Researcher: The target is the B5 domain of the phenylalanine--tRNA ligase beta subunit from Anaeromyxobacter dehalogenans.

Target sequence: VASPEVRMRWDRPAQVLGMPVSREDARRILLSLGFEERASDGDAVSFGVPSWRVDVSIEEDLVEEIVRTLGYDAIPE

Starting antibody Fv, numbered sequentially along each chain: VH: QITLKESGPTLVKPTQTLTLTCTFSGFSLNTPGTEVSWIRQPPGKALEWLALIWHTDLKINNPSLKSRLTVTKDTSKNQVVLTMTNMDPVDTATYYCARGKIGLNFDYWGQGTLVTVSS VL: DIQMTQSPSSLSTSVGDRVTITCRASQGISSYLAWYQQKPGKAPKLLIYEANKLQSGVASRFSGSGSGTDFTFTISSLQPEDVATYFCQQRYDTPRTFGQGTKLEIK

Structure prediction before any mutation:
């Protein structure tokens, strides 16, 4: 049985956003959206894609989800 | 003014289940990016992060204690509850709840409650 | 888990001295490191976040530096009220982990 999954480099969200995004931040966001953490090789991780997210198929799609969530979470002060 | 306070038993016998409540004010756990974490500190030893619950109900437990911990929230009461099963004397520690926000560290802590586990 | 190793484990020095504490991570954590102060019987207080950023309301004599695996915490001129234990903490990856602490005393 094929499991849809997408590989994402851990540093990629921070690179795209130009701001800090730790592995903890990225993991927490994707897990909360229903993605499932799978294999990791130190620099990258594969996430299982929920069956209802037919719109997520490449790394950029995962990064976009992280960006969208951070846009709701204004850094306070 | 943001505050957090831990409450619950201060003495627990080995094998019993510990239930601690964190009651907070000045913020809502429904606010995007907000978390409440539980951290403990055995007397004279390093802090150990236990678990978090996030505004989305995502819960993450420290893998070393994962099967023993349950975290729940009641946002209408501004409370987070930690349940820890099968307590042992090595679990004697001061237990803290703390607020965090995504991208930040623990900026507000409760005063802590010492839980002693002994016969 | 990412291990955080602090040194020294304790330090005794004089008021007015410069204090330096180091923290080493077992793998790269970029700049996702914080420093906390904890006085006896009290909860930790956040002093430094993202390795070198001063938390609001914290005295300017406290500072941090470093990235990757090696980090330094500095008190430029020790004051009597700085007697405490100091901890580093990483938030790069789960689980968040703390250093064992450095107990700072005045001679």
């Amino acid at each position: 049985v094929a499991s849809p999954e997408v590989r994402m480099r851990w540093d990629r969200p921070a690179q795209v956003l130009g701001m800090p995004v730790s592995r903890e931040d990225a993991r927490r966001i994707l897990l909360s959206l229903g993605f499932e953490e799978r294999a990791s090789d130190g620099d990258a991780v594969s996430f299982g894609v929920p069956s209802w997210r037919v719109d997520v198929s490449i790394e950029e799609d995962l990064v976009e989800e992280i960006v969208r969530t951070l846009g709701y979470d204004a850094i306070p002060e | 003014q943001i505050t957090l306070k831990e409450s619950g038993p201060t003495l627990v016998k080995p094998t019993q289940t510990l239930t601690l409540t964190c009651t907070f004010s000045g913020f809502s756990l429904n606010t995007p990016g907000t978390e409440v974490s539980w951290i403990r500190q055995p007397p004279g030893k390093a802090l150990e992060w236990l678990a978090l619950i996030w505004h989305t109900d995502l819960k993450i437990n420290n893998p070393s204690l994962k099967s023993r911990l349950t975290v729940t929230k009641d946002t209408s009461k501004n409370q987070v509850v930690l349940t820890m099963t099968n307590m042992d004397p090595v679990d004697t520690a001061t237990y803290y709840c703390a607020r965090g926000k995504i991208g930040l560290n623990f900026d507000y802590w409760g005063q802590g409650t010492l839980v002693t586990v002994s016969s | 888990d990412i291990q955080m190793t602090q040194s020294p484990s304790s330090l005794s020095t004089s008021v007015g001295d410069r204090v330096t504490i180091t923290c080493r991570a077992s793998q790269g954590i970029s700049s996702y490191l914080a420093w906390y102060q904890q006085k006896p019987g009290k909860a930790p207080k956040l002093l430094i976040y993202e390795a070198n950023k001063l938390q609001s309301g914290v005295a300017s004599r406290f500072s941090g530096s470093g990235s990757g695996t090696d980090f330094t915490f500095t008190i430029s001129s020790l004051q009597p009220e700085d007697v405490a234990t100091y901890f580093c903490q990483q938030r790069y990856d789960t689980p968040r982990t703390f250093g064992q602490g450095t107990k700072l005393e005045i001679k």

Modeller: All structures and outcomes here come from structure prediction, with no binding measurements behind them.

Researcher: What does light-chain Thr94 to Ser do?

Modeller: It gives a better predicted binder, which becomes the working design. Threonine hydrogen-bonds to target Arg27, whereas serine only grazes target Glu24 and Arg27, so the contacts don't explain the gain.

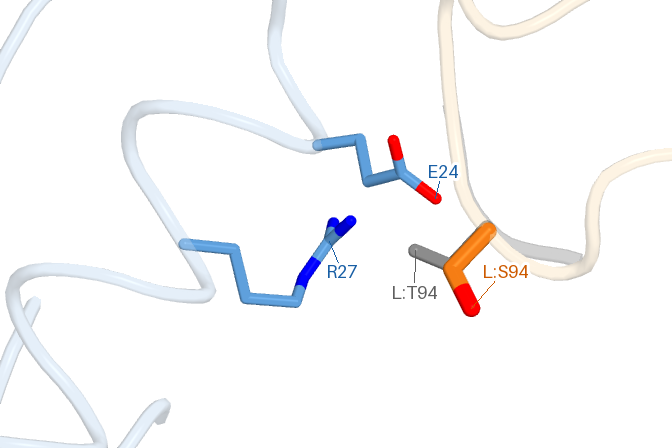
Light-chain Thr94 to Ser near target Glu24 and Arg27, with the old side chain gray, the new one orange and target residues blue. The close-ups each come from a single predicted structure, whose polar contacts are dashed; only those that persist from model to model count as bonds in the text.

Researcher: And light-chain Asp93 to Glu?

Modeller: That is a poorer predicted binder, so aspartate stays. Aspartate rests against target Arg23 and forms a salt bridge with Arg27, while glutamate hardly engages either. With the charge unchanged, the extra length probably misplaces the carboxylate.

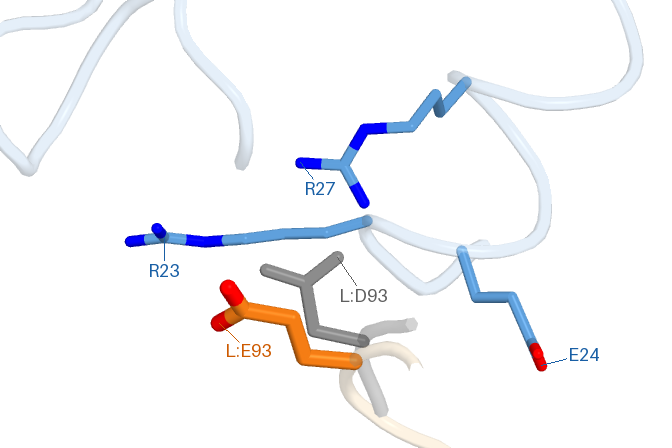
Light-chain Asp93 to Glu beside target Arg23, Glu24 and Arg27.

Researcher: What about heavy-chain Glu35 to Asp and Ile102 to Tyr, with light-chain Arg96 to Trp?

Modeller: The design is a far poorer predicted binder and is dropped. Heavy-chain Glu35 and light-chain Arg96 form salt bridges with target Arg28 and Glu24 respectively, and heavy-chain Ile102 touches target Asp25, Arg28 and Leu70. The mutant cannot be placed reliably, so its contacts are unknown, and no single mutation can be blamed.

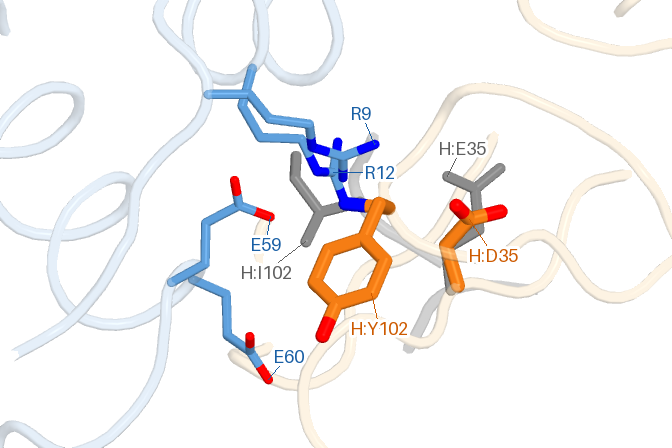
Heavy-chain Ile102 to Tyr and Glu35 to Asp, with the old binder overlaid on the new pose near target Arg9, Arg12, Glu59 and Glu60.

Researcher: Heavy-chain Leu58 to Val and Gly103 to Pro, plus light-chain Tyr32 to Asn?

Modeller: Predicted binding is about the same, and none is kept. Valine trades target Arg28 for Ser32, and proline meets target Glu77 but lacks glycine's backbone hydrogen bond to Asp25. Of tyrosine's target partners, Pro20, Val21 and Ser22, asparagine retains only Ser22. Gains and losses may cancel.

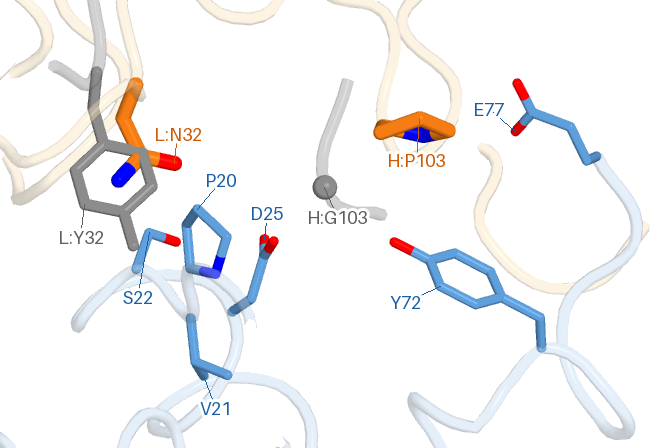
Light-chain Tyr32 to Asn and heavy-chain Gly103 to Pro, with target Pro20, Val21, Ser22, Asp25 and Glu77.

Researcher: How does light-chain Tyr32 to Ile fare?

Modeller: It makes a far better predicted binder and joins the working design. Isoleucine still covers target Pro20, Val21 and Ser22, without tyrosine's hydrogen bonds to their backbone. Light-chain Tyr92 gains contact with target Ser22, and light-chain Ser94 a hydrogen bond to target Glu24. A compact nonpolar side chain may let the neighboring loop settle better.

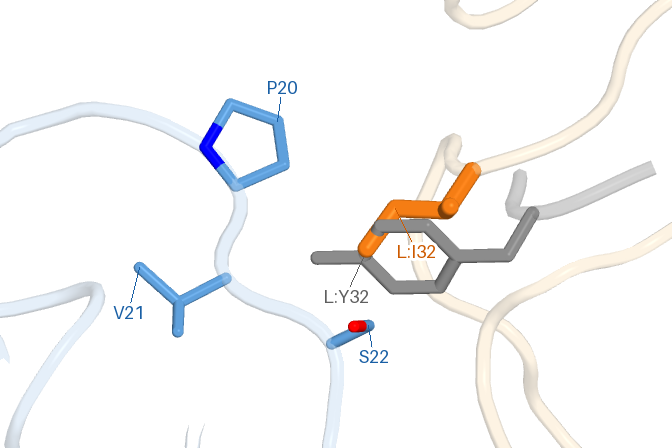
Light-chain Tyr32 to Ile against target Pro20, Val21 and Ser22.

Researcher: And light-chain Ile32 to His?

Modeller: A poorer predicted binder results, so isoleucine remains. Histidine touches the same three residues and adds a hydrogen bond to the target Ser22 backbone, but heavy-chain Ile102 loses target Arg28 and Leu70. Shape seems to matter more here than hydrogen bonding.

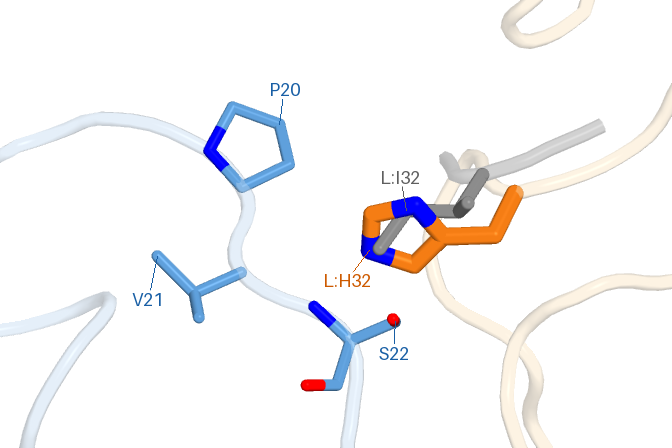
Light-chain Ile32 to His against target Pro20, Val21 and Ser22.

Researcher: What of heavy-chain Ile60 to Asp and Gly103 to Phe, with light-chain Tyr92 to Phe?

Modeller: Together they give a poorer predicted binder and are discarded. Where isoleucine brushes target Arg28, aspartate brings a like charge near target Glu24. Heavy-chain Phe103 gains packing around target Met19 and Leu70 but forfeits the backbone bond to Asp25. Light-chain Phe92 loses the side-chain hydrogen bond to target Arg23. Any of these could contribute.

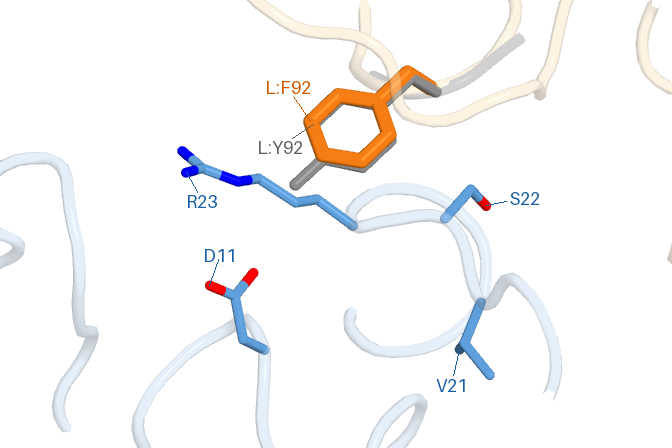
Light-chain Tyr92 to Phe near target Asp11, Val21, Ser22 and Arg23.

Researcher: Light-chain Tyr92 to Trp, on its own?

Modeller: That is probably a poorer predicted binder, and tyrosine stays. Tryptophan preserves the backbone bonds to target Arg23 and Glu24 but not the side-chain bond to Arg23, suggesting that tyrosine's hydroxyl is useful.

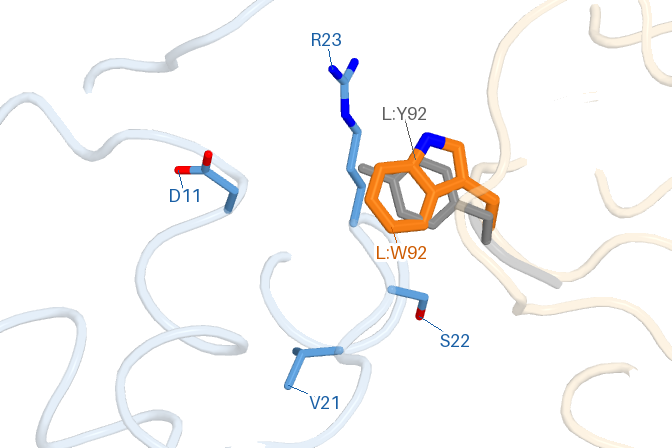
Light-chain Tyr92 to Trp near target Asp11, Val21, Ser22 and Arg23.

Researcher: What happens with heavy-chain His55 to Arg?

Modeller: The design is a poorer predicted binder and is set aside. Histidine scarcely reaches target Asp73, while arginine forms a salt bridge with it and leans on target Tyr72. However, heavy-chain Thr56 loses its hydrogen bond to target Ser32, and light-chain Ile32 loses target Val21. The new contacts may pull the binder off its seat.

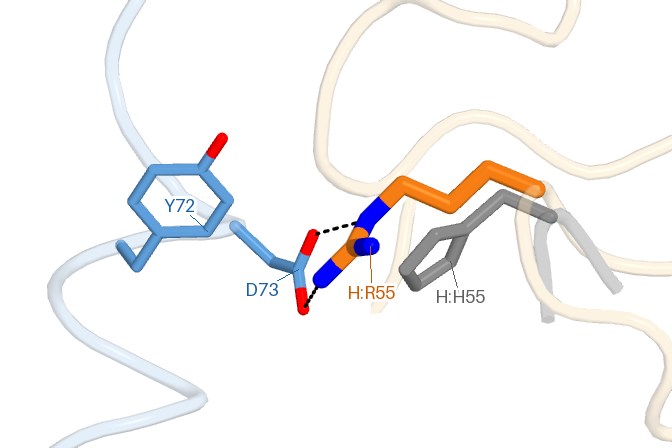
Heavy-chain His55 to Arg beside target Tyr72 and Asp73.

Researcher: Heavy-chain Ile60 to Glu and Gly103 to Leu, with light-chain Ile32 to Tyr?

Modeller: This is a far poorer predicted binder, so nothing carries forward. It replaces the glycine bonded to target Asp25 and the isoleucines near target Arg28 and Pro20, and no trustworthy pose emerges. Undoing the earlier light-chain gain plausibly contributes, but its share is unknown.

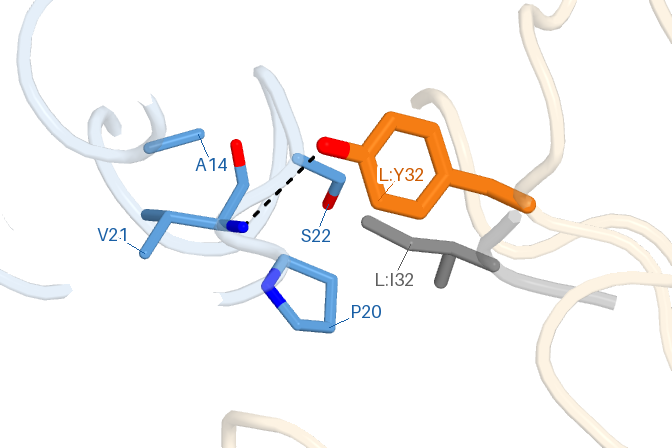
Light-chain Ile32 to Tyr with target Ala14, Pro20, Val21 and Ser22.

Researcher: How about light-chain Asp93 to Gln?

Modeller: It yields a far poorer predicted binder and is rejected. The pose changes, with glutamine against target Gln15 instead of Arg23 and Arg27. Taken with the glutamate result, this suggests that both charge and short reach matter.

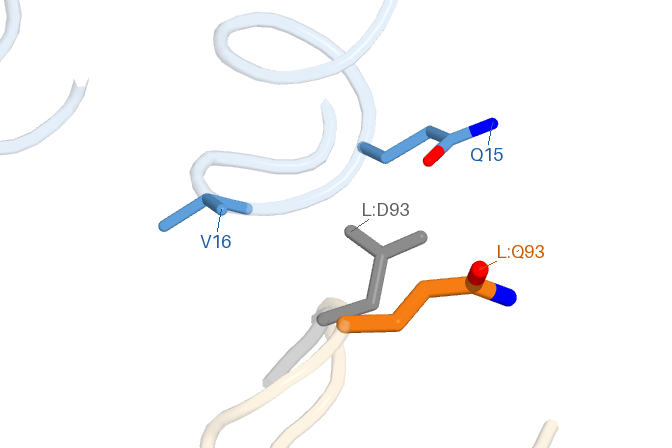
Light-chain Asp93 to Gln, with the old binder overlaid on the new pose near target Gln15 and Val16.

Researcher: Heavy-chain Ile102 to Val?

Modeller: Predicted binding hardly changes, and the working design keeps isoleucine. Both side chains touch target Asp25, Arg28, Ile29, Leu70 and Asp73, so the extra carbon appears dispensable.

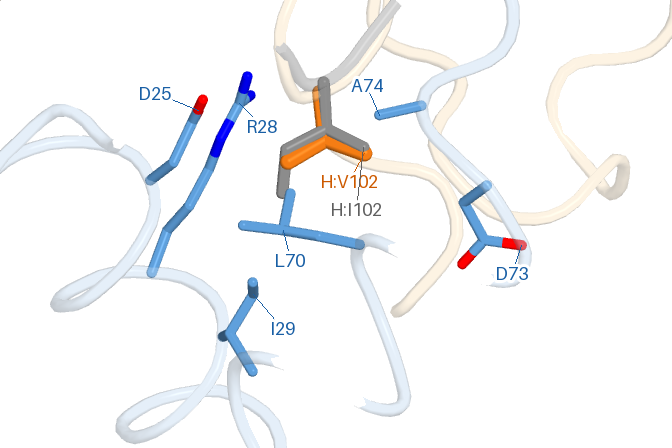
Heavy-chain Ile102 to Val among target Asp25, Arg28, Ile29, Leu70 and Asp73.

Researcher: And heavy-chain Pro32 to His?

Modeller: Histidine makes a poorer predicted binder, so proline stays. Proline just skims target Asp73, whereas histidine hydrogen-bonds to it and meets target Thr69 and Tyr72. Meanwhile target Glu24 loses its bond to light-chain Ser94 and lies near the like charge of heavy-chain Glu35, which may outweigh those additions.

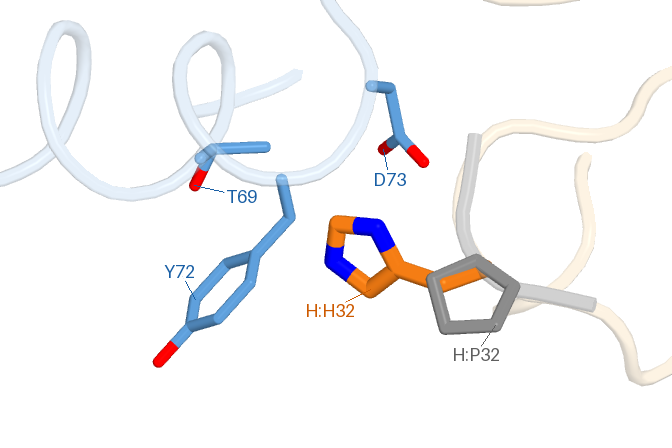
Heavy-chain Pro32 to His beside target Thr69, Tyr72 and Asp73.

Researcher: What does light-chain Glu50 to Gly do?

Modeller: It produces a poorer predicted binder and isn't kept. Glutamate lies against target Pro20, while glycine makes no lasting contact. Lost packing or a looser loop could be responsible.

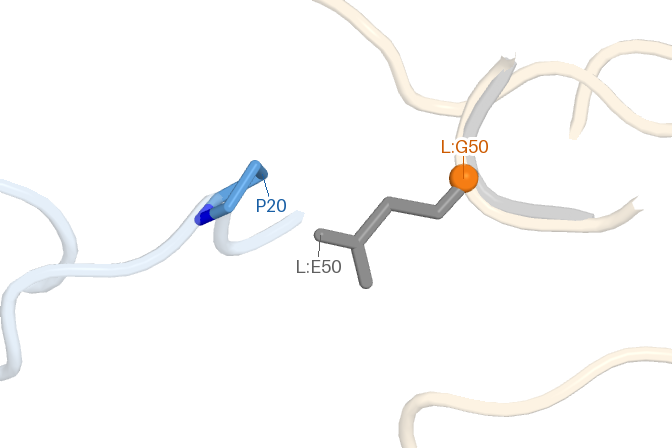
Light-chain Glu50 to Gly near target Pro20.

Researcher: Heavy-chain Ile60 to Val, Ile102 to Leu and Phe106 to Asp?

Modeller: The combination is a slightly better predicted binder and becomes the working design. Valine gives up a faint contact with target Arg28, and leucine holds target Asp25, Ile29 and Leu70 while releasing Arg28 and Asp73. Heavy-chain position 106 has no persistent target contact either way. Light-chain Arg91 gains a salt bridge to target Glu24, which may help, though no one mutation can take the credit.

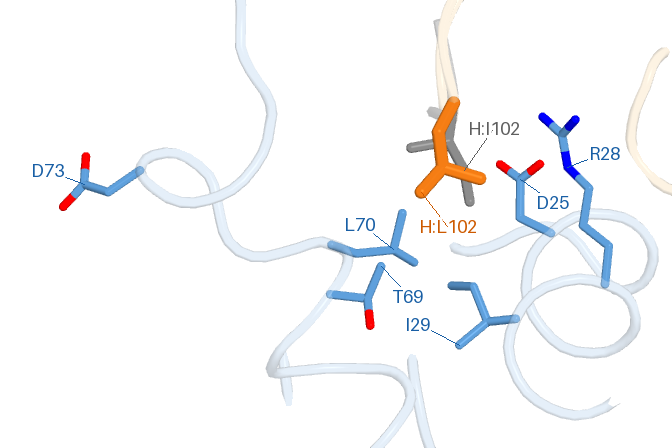
Heavy-chain Ile102 to Leu among target Asp25, Arg28, Ile29, Leu70 and Asp73.

Researcher: What about heavy-chain Leu58 to Val alone?

Modeller: It is a comparable predicted binder, and leucine remains. Both reach target Arg28, Leu31 and Ser32, so either aliphatic side chain seems adequate against this helix.

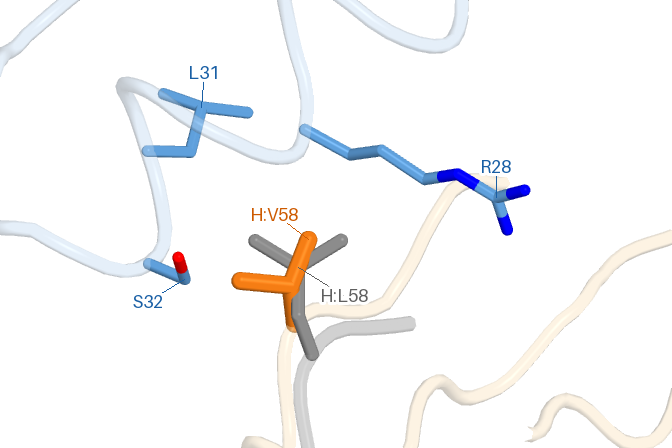
Heavy-chain Leu58 to Val against target Arg28, Leu31 and Ser32.

Researcher: And heavy-chain Leu102 to Ile?

Modeller: Predicted binding stays about level, so leucine is retained. Isoleucine keeps leucine's contacts and regains target Arg28, while light-chain Arg91 loses its salt bridges to target Glu24 and Asp25. Neither leucine nor those bridges therefore looks decisive.

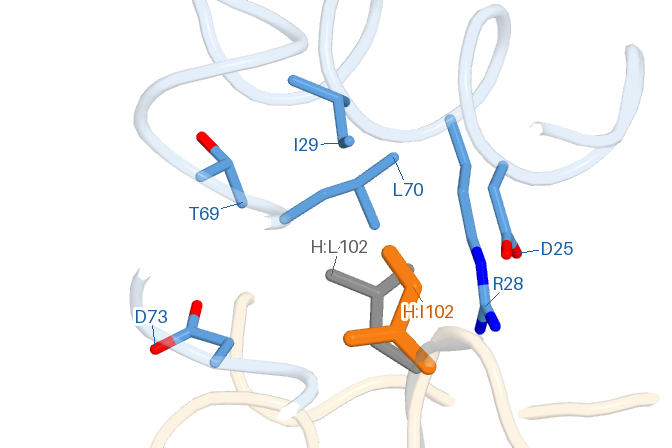
Heavy-chain Leu102 to Ile among target Asp25, Arg28, Ile29 and Leu70.

Researcher: Heavy-chain Thr56 to Lys, Asp57 to Asn and Leu58 to Val?

Modeller: They make a far poorer predicted binder and are dropped. Lysine exchanges threonine's hydrogen bond to target Ser32 for a salt bridge with Asp73. Heavy-chain position 57 still has no steady partner, and valine loses target Arg28 and Leu31. Since valine alone is tolerated, the other mutations or their combination with it are likelier causes.

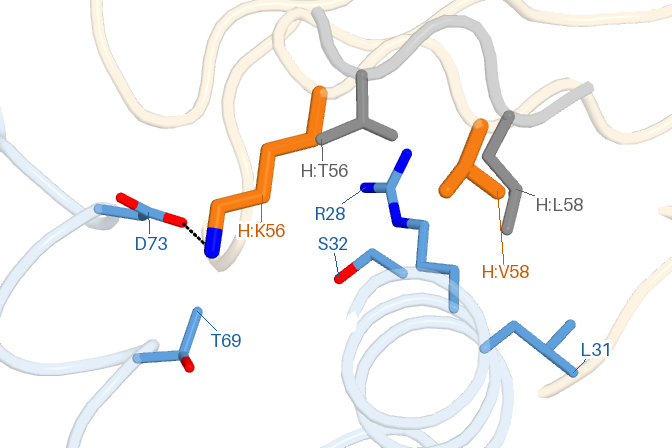
Heavy-chain Leu58 to Val and Thr56 to Lys, with target Arg28, Leu31, Ser32 and Asp73.

Researcher: Which design comes out best?

Modeller: It carries light-chain Tyr32 to Ile and Thr94 to Ser, with heavy-chain Ile60 to Val, Ile102 to Leu and Phe106 to Asp. It is a far better predicted binder than the start, with a confidently modelled interface.

Its sequence: VH: QITLKESGPTLVKPTQTLTLTCTFSGFSLNTPGTEVSWIRQPPGKALEWLALIWHTDLKVNNPSLKSRLTVTKDTSKNQVVLTMTNMDPVDTATYYCARGKLGLNDDYWGQGTLVTVSS VL: DIQMTQSPSSLSTSVGDRVTITCRASQGISSILAWYQQKPGKAPKLLIYEANKLQSGVASRFSGSGSGTDFTFTISSLQPEDVATYFCQQRYDSPRTFGQGTKLEIK

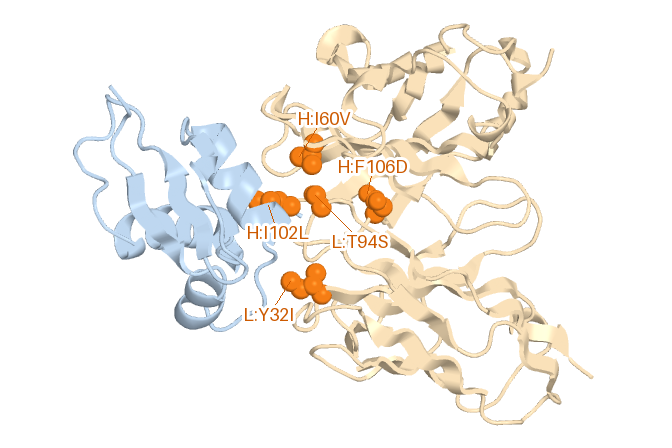
The whole final complex, with the target pale blue, the binder pale orange and side chains that differ from the start as orange spheres.

Researcher: So what does this target want from a binder?

Modeller: In the light chain, the predictions favor compact, nonpolar Ile32 and the side chain of Glu50 against the target's Pro20 loop. They also favor short, acidic light-chain Asp93 facing target Arg27, small light-chain Ser94 by target Glu24, and probably light-chain Tyr92 on target Arg23.

In the heavy chain, aliphatic residues suit position 58, against target Leu31, and position 102, against target Ile29 and Leu70. Heavy-chain Glu35, Trp54, Thr56 and Gly103 and light-chain Arg91 and Arg96 also engage the target helix spanning Glu24 through Ser32, though none is changed alone.

The predictions argue against lengthening or neutralizing light-chain Asp93, placing an aromatic ring at light-chain position 32, or reaching for target Tyr72 and Asp73 at the expense of contacts along that helix.